Fitting a helical minibinder to a pentapeptide repeat protein

A protein surface that mixes greasy side chains with charged ones poses an awkward problem. Covering the greasy parts releases water, which is favorable, but covering a charge is costly unless it finds a partner. The target here, a pentapeptide repeat-containing protein from Bacteroidota, presented such a mixture to a 64-residue minibinder.

The target sequence: MKKLIIDQNFKGENYTTTRLPRAEYENCIFESCDFSEGYLDNQIFLECEFMDCNLSNANIVNTTFKEVKFSHCKLMGLAFNTCHSFLMDLFFYNCNLSFAIFTDLKLTGQQFMSCKLNEAEFSNTDLSKAKFDECDLERAIFGRSNLQKTDFSTAINFSIDPENNSINGAIFTKDNLTGLLQKHKLKILK

The starting binder: MTVLEMMRFVDGVKDELSPEDYEAVEDKVEELYRQMGSRRGRFKEEEVEEIKELVEKYRERNRR

Computed backbone of the complex, before any changes:
Amino acid sequence: MKKLIIDQNFKGENYTTTRLPRAEYENCIFESCDFSEGYLDNQIFLECEFMDCNLSNANIVNTTFKEVKFSHCKLMGLAFNTCHSFLMDLFFYNCNLSFAIFTDLKLTGQQFMSCKLNEAEFSNTDLSKAKFDECDLERAIFGRSNLQKTDFSTAINFSIDPENNSINGAIFTKDNLTGLLQKHKLKILK
Amino acid sequence: MTVLEMMRFVDGVKDELSPEDYEAVEDKVEELYRQMGSRRGRFKEEEVEEIKELVEKYRERNRR
């Protein structure tokens, strides 16, 4: 039987060398905790919030994230594609998701707000109706992805091949449309 | 039925179905979940019945 932990607050804890006990965490808040390079594999997080935490390069294999909010977190290198994907539901506000991996996931309607997504991987990802609100997508990888109706209107630095991704109805500005042509290395005059 | 209740229902039948059939059930639930829009947290009665019927159909198919 899995241990059940409900309505607990974890503040200022260091889990870089000490493992967070394997459990089902429901409606828990993790504030200013350090999980970097640690072990969060095989955990279940339901309706949890991580605030000001560092989870960079943590092992999240087979971990369930259902209705989980990350705000002001360092989430670099996290392999979300290795998580238990059934009913995965995430929210990211003001996070560093550089090098995070979302390959093969269904993230319809996914919201990324004010996130750094440098070199994040979105290959074979369903991002239809997602929004990259004020996100930096420099060198983020999109390939064979569903980007239909995806909102890029406030995103910067993206490079998306329209011949290798589905972009029908996606939203851009005149100023960032060049992100669809980056592979051609065009010389664009003012 | 709430999304958490549905998740537990589907998890509870995992060992009764082939991996392929279980994945098909998961895919259908994911589809309905993603279509909820502002109705987060609950599946419609007809959606719950659709899933239960699918599971029962696969239970019968996978008994050997």

All structures and binding effects here were computed, not measured. Each step altered the template, meaning the best design so far. The first template was the starting binder, which could not be placed reliably on the target.

Step 1, M7D, likely made the design a tighter binder. The complex now had a defined structure, in which the new aspartate on the binder's first helix lay against target K66, H84 and F86. It formed a salt bridge with K66 and a hydrogen bond to H84. Methionine cannot offer that charge pairing, which plausibly explained the gain. This design became the template.

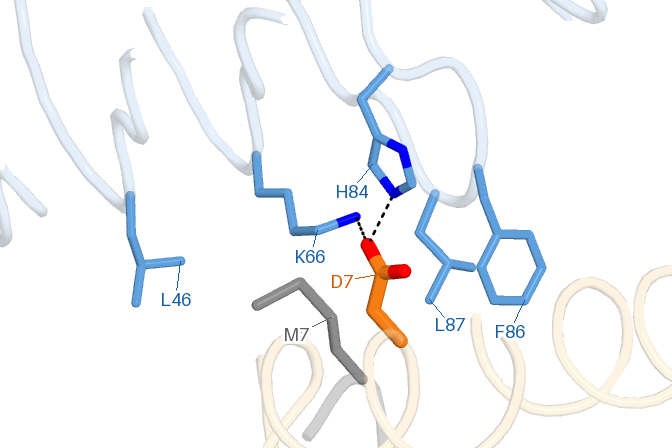
M7D near target K66, H84 and F86, with the old side chain in gray, the new one in orange and target residues in blue. In every panel, a dashed line is a polar contact in that particular model; a bond that most other predictions lack is treated as absent in the text.

Following L4Y/D7M/D27E in step 2, the target was predicted to be bound far worse than by the template. Binder L4 had rested on target I44, L46 and K66, and binder D27 had paired with target K106, but the variant had no dependable placement. Undoing the aspartate at position 7 was the obvious suspect, although the other substitutions may have contributed. None was kept.

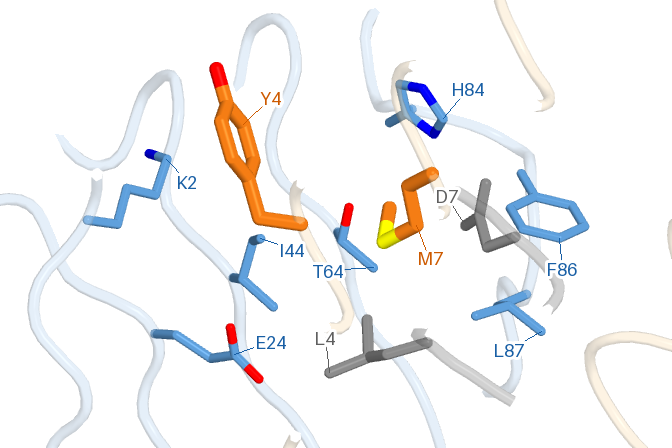
D7M and L4Y, with target residues including E24, I44, H84 and F86.

In step 3, V3I/D11M/E26M made the modelled binder stick more tightly. Binder D11 had made no lasting contact, whereas M11 reached target H84 and F86, whose rings suit a flexible, nonpolar neighbor. I3 stayed on target K66 and traded L87 for E67. On the second helix, M26 touched target F86 as the glutamate had, but without a charge. A greasier surround for F86 may have been the benefit, and all three substitutions were carried forward.

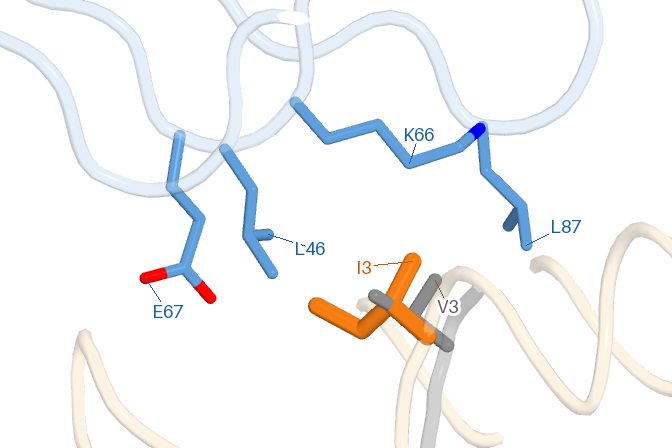
V3I beside target L46, K66, E67 and L87.

What E30D/Y33F/R34M did in step 4 was sharply reduce predicted binding. In the template, binder E30 had touched target F86 and paired with K106, binder Y33 had hydrogen-bonded to target E67 and D89, and binder R34 had leaned on target T108. Phenylalanine lacks the hydroxyl behind those hydrogen bonds, a possible cause, but the variant gave no reliable complex to inspect. The template stayed.

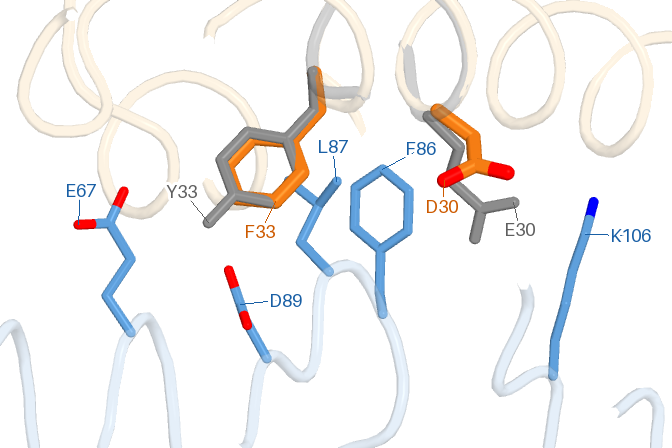
Y33F and E30D laid onto the earlier design's pose, near target E67, F86, D89 and K106.

Step 5, Y22L/R34F/Q35D, likely produced a tighter binder than the template. Binder R34 had held its positive charge close to that of target K106. Phenylalanine removed this presumed repulsion, kept the contact with target T108 and added K129. Positions 22 and 35 had no stable target contact before or after, though indirect effects were possible. The trio was adopted, even though binder Y33 lost its contacts with target E67 and L87, and binder R40 lost a salt bridge to target E47.

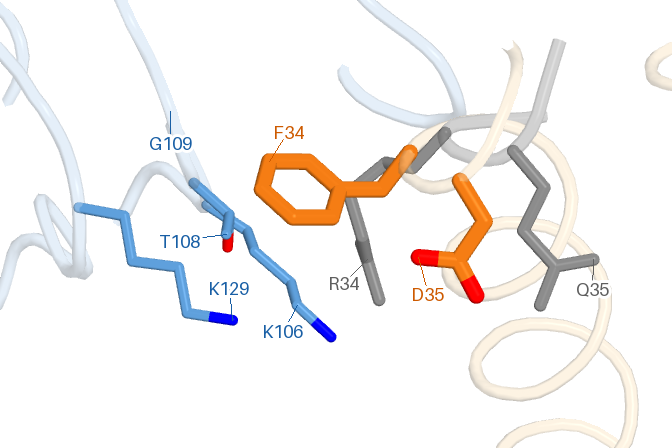
R34F and Q35D, with target K106, T108, G109 and K129.

After E30D alone in step 6, the target was expected to be bound about as well as by the template. The shorter acid gave up touching target F86 but still paired with K106, while binder Y33 regained target L87. This suggested that E30D was not by itself the trouble in step 4. The template kept E30.

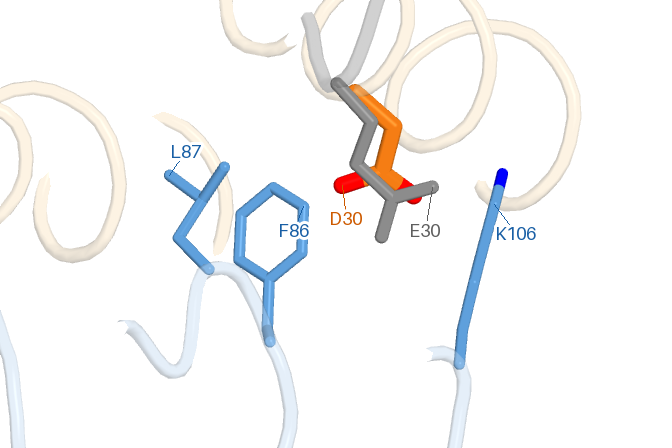
E30D beside target F86, L87 and K106.

In step 7, D7H/V10L/F34M was predicted to make the binder stick much less tightly. H7 still touched target K66, but without the salt bridge or the hydrogen bond to H84. L10 remained on target F86, and M34 lay against target K106. The whole binder shifted, breaking the salt bridge between its R8 and target E24. Losing the aspartate's anchoring could explain the movement, though it was not tested alone. The variant was dropped.

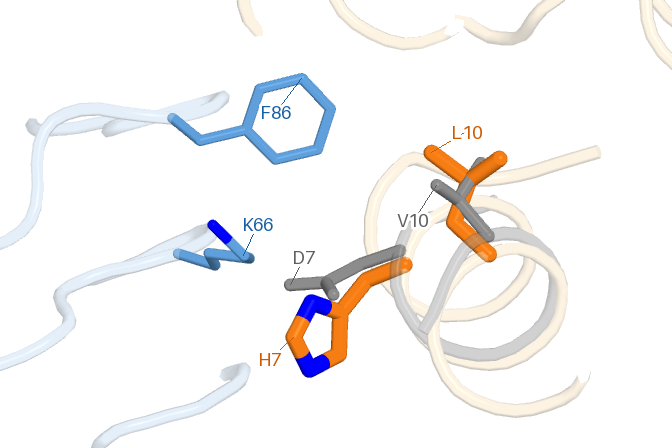
D7H and V10L near target K66 and F86, with the old binder laid onto the new pose.

The computed effect of L4P/D7I/D27Y, step 8, was to reduce binding greatly. No trustworthy complex emerged, and the template stood. Proline tends to disturb helices, and it replaced a leucine that had covered target E24, I44, L46 and K66. Isoleucine could supply neither polar interaction of binder D7. Binder D27 had only grazed target K106, so the first helix seemed the likelier source of harm.

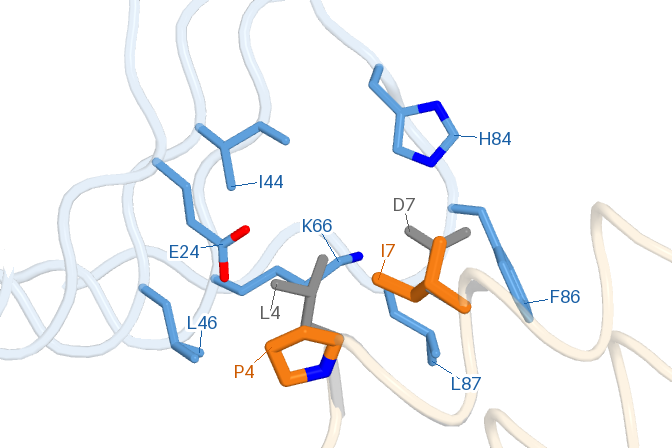
D7I and L4P laid onto the earlier design's pose, near target I44, L46, K66 and H84.

Step 9, L4I/D7Y/Y33K, likely made the design a far looser binder. Y7 lay on target K66 and F86 without the aspartate's polar bonds, and the binder moved, bringing I4 against target L46, E47 and E67. K33 formed a salt bridge with target D89, but binder E30 lost its own with target K106. The new pairings apparently could not replace the old ones, and the template was unchanged.

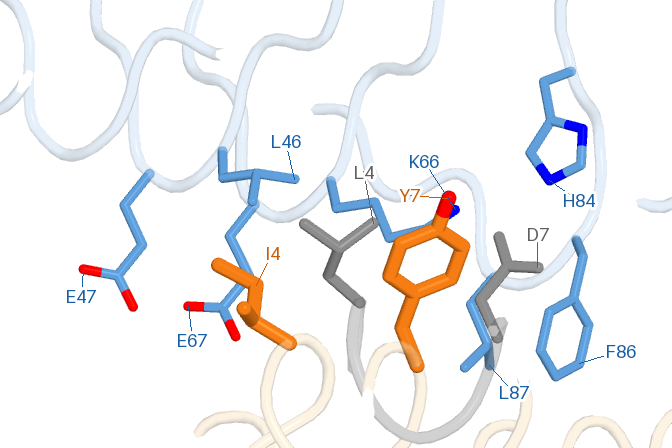
D7Y and L4I among target L46, E47, K66, E67 and F86.

With I3M/Y33W/R39G in step 10, the target was predicted to be held about as well as before. Tryptophan, an aromatic hydrogen-bond donor like tyrosine, preserved the bond to target D89. M3 added target E67 and D89 to its contacts, while the glycine in the binder's loop gave up R39's salt bridge to target D89 and its contact with F91. Gains and losses may have cancelled, and the substitutions were not retained.

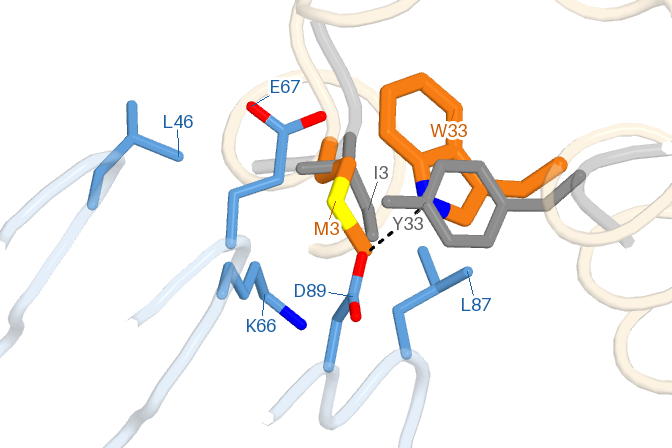
I3M and Y33W near target K66, E67, L87 and D89.

In step 11, D27W/E30W/R40N made the modelled binder stick far less tightly. Binder D27 and R40 had only brushed the target, whereas E30 had lain on target F86 and paired with K106. Two bulky tryptophans removed the negative charges near that lysine and may have crowded the second helix's contact face. The variant could not be placed with confidence and was discarded.

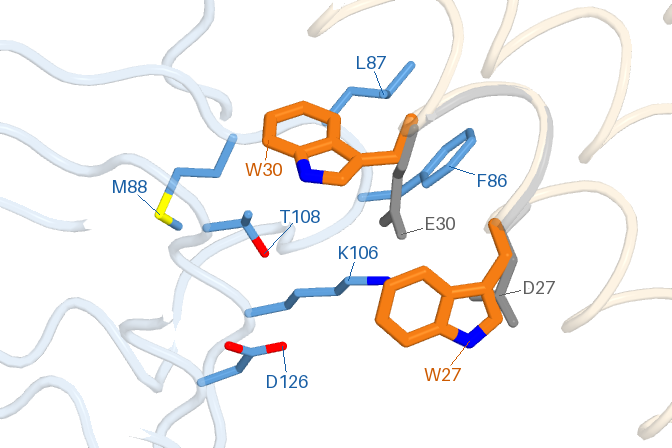
E30W and D27W laid onto the earlier design's pose, near target F86, L87 and K106.

What V29A/L32I/E50I did in step 12 was boost predicted binding. Binder V29 had touched target F86 and L87, and the smaller alanine touched only F86. However, binder M6 and E30 now reached target L87, and E30 hydrogen-bonded to its backbone. Less bulk perhaps let this target loop settle more snugly. Neither I32 nor I50, the latter on the third helix, contacted the target consistently, but they could have influenced the binder's fold. All three entered the template.

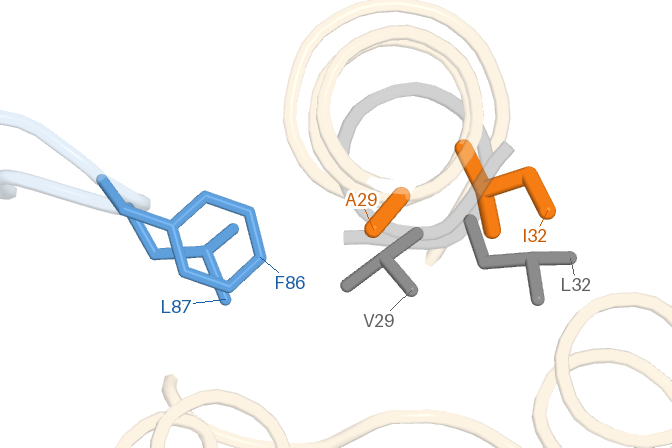
V29A and L32I, with target F86 and L87.

Step 13, F34R, likely left the binder neither tighter nor looser. In this template F34 lay on target L87 and D89, and arginine exchanged that packing for a hydrogen bond to the backbone of target M88. Either chemistry seemed acceptable, a reason for caution about crediting step 5 to phenylalanine alone. F34 stayed.

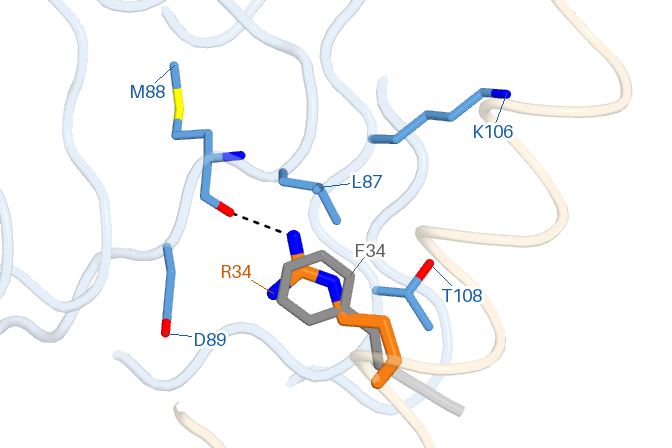
F34R near target L87, M88, D89 and K106.

Following D7E/M26E/K44P in step 14, the target was expected to be bound far worse. The contacts did not explain this: E7 kept the aspartate's interactions, binder E26 still touched target F86, and position 44 remained outside the interface. The longer acid might have been strained, a charge beside F86 might have been costly, or proline might have distorted the binder's loop. The template was retained.

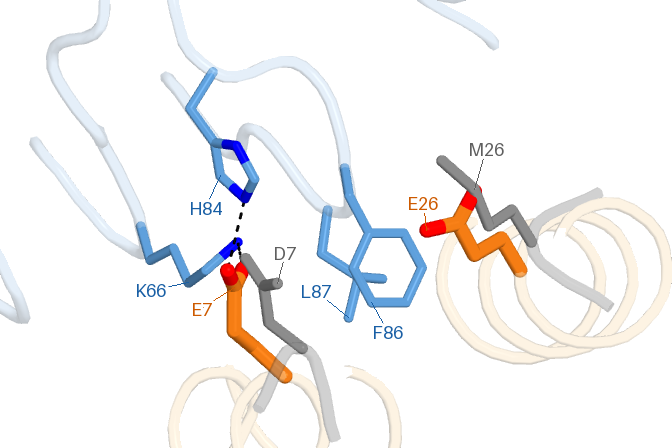
D7E and M26E beside target K66, H84, F86 and L87.

In step 15, L4K/Y33I/R39L was computed to make the binder stick much less tightly. K4 gained a salt bridge to target E24 and stayed on L46, but left K66. I33 merely skimmed target L87 and lost tyrosine's hydrogen bond to D89, while binder F34 slipped off both residues. L39 could not reproduce arginine's hydrogen bond to the backbone of target G109. These losses probably outweighed the new charge pair, and the variant was set aside.

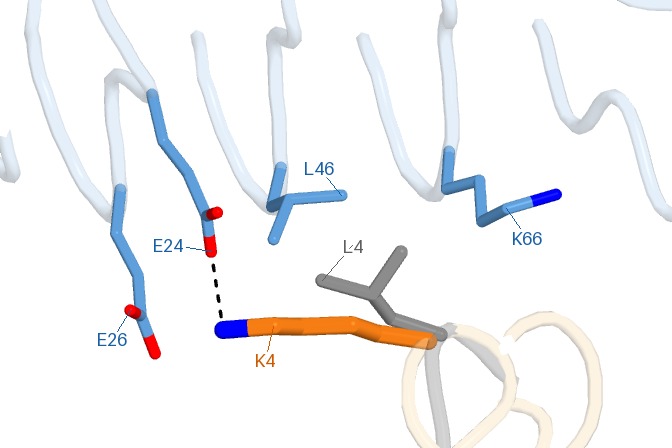
L4K near target E24, E26, L46 and K66.

The effect of D7T/E30F/R40E in step 16 was a steep fall in predicted binding, with no reliable complex. Threonine lacked the charge to pair with target K66, and phenylalanine could not make binder E30's hydrogen bond to the backbone of target L87. Either loss could have mattered, as could placing an acid at position 40, close to target E67. Nothing was carried forward.

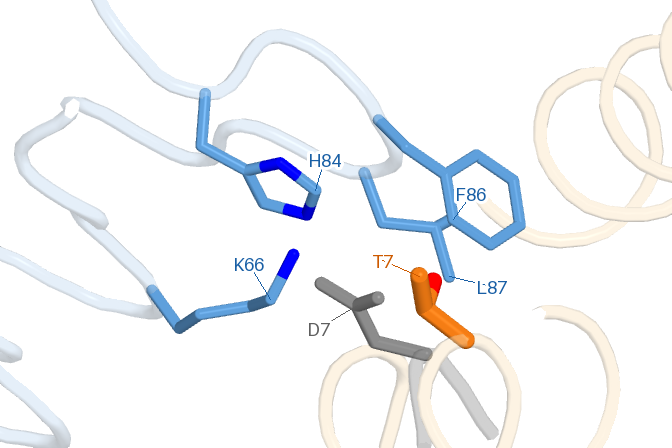
D7T laid onto the earlier design's pose, near target K66, H84, F86 and L87.

Step 17, A29F, likely made the design a far looser binder than the template. Alanine had sat directly against target F86, and this single substitution left the binder without a dependable placement. Since valine had also been accommodated here, the simplest reading was that an aromatic ring did not fit. A29 stayed.

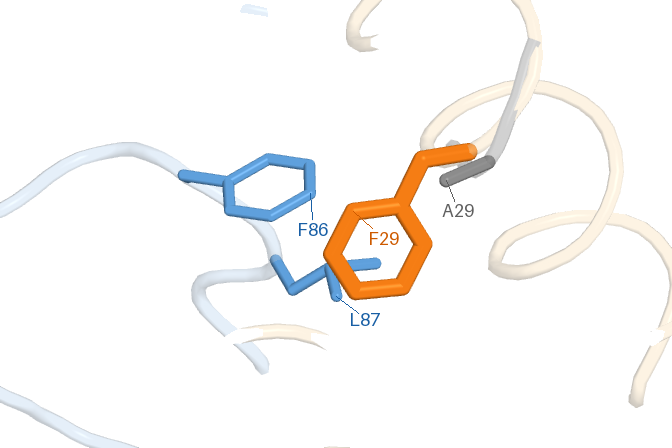
A29F laid onto the earlier design's pose, beside target F86 and L87.

The best design overall came from step 12 and was predicted to bind far better than the start, with a confidently modelled interface. It carried V3I/M7D/D11M/Y22L/E26M/V29A/L32I/R34F/Q35D/E50I.

Its sequence: MTILEMDRFVMGVKDELSPEDLEAVMDKAEEIYFDMGSRRGRFKEEEVEIIKELVEKYRERNRR

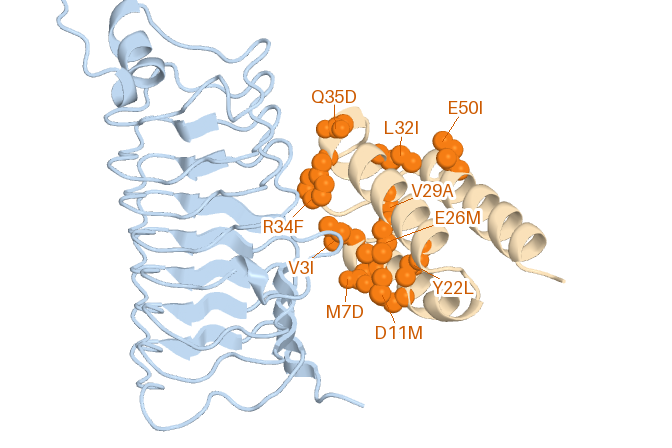
The final complex, with the target in pale blue, the binder in pale orange and side chains that differ from the start as orange spheres.

The predictions favored a binder that wrapped target F86 and L87 in mostly nonpolar side chains. Binder V10, M11, M26 and A29 gathered around F86, while binder I3, M6, Y33, F34 and F43 covered L87. Nearby, binder L4 rested on target L46 and K66.

Around that core, they favored well-matched polar groups, above all an aspartate at binder position 7 to engage target K66 and H84. An aromatic hydrogen-bond donor at position 33 appeared to suit target D89, and either acid served at position 30. Binder R8 and D27 added salt bridges to target E24 and K106, while position 34 accepted phenylalanine or arginine.

The clearest things to avoid were a large ring at position 29 and the loss of D7. Replacing L4, putting an aromatic residue at position 30 and removing either the ring or the donor at position 33 also accompanied large predicted losses, though always alongside other substitutions.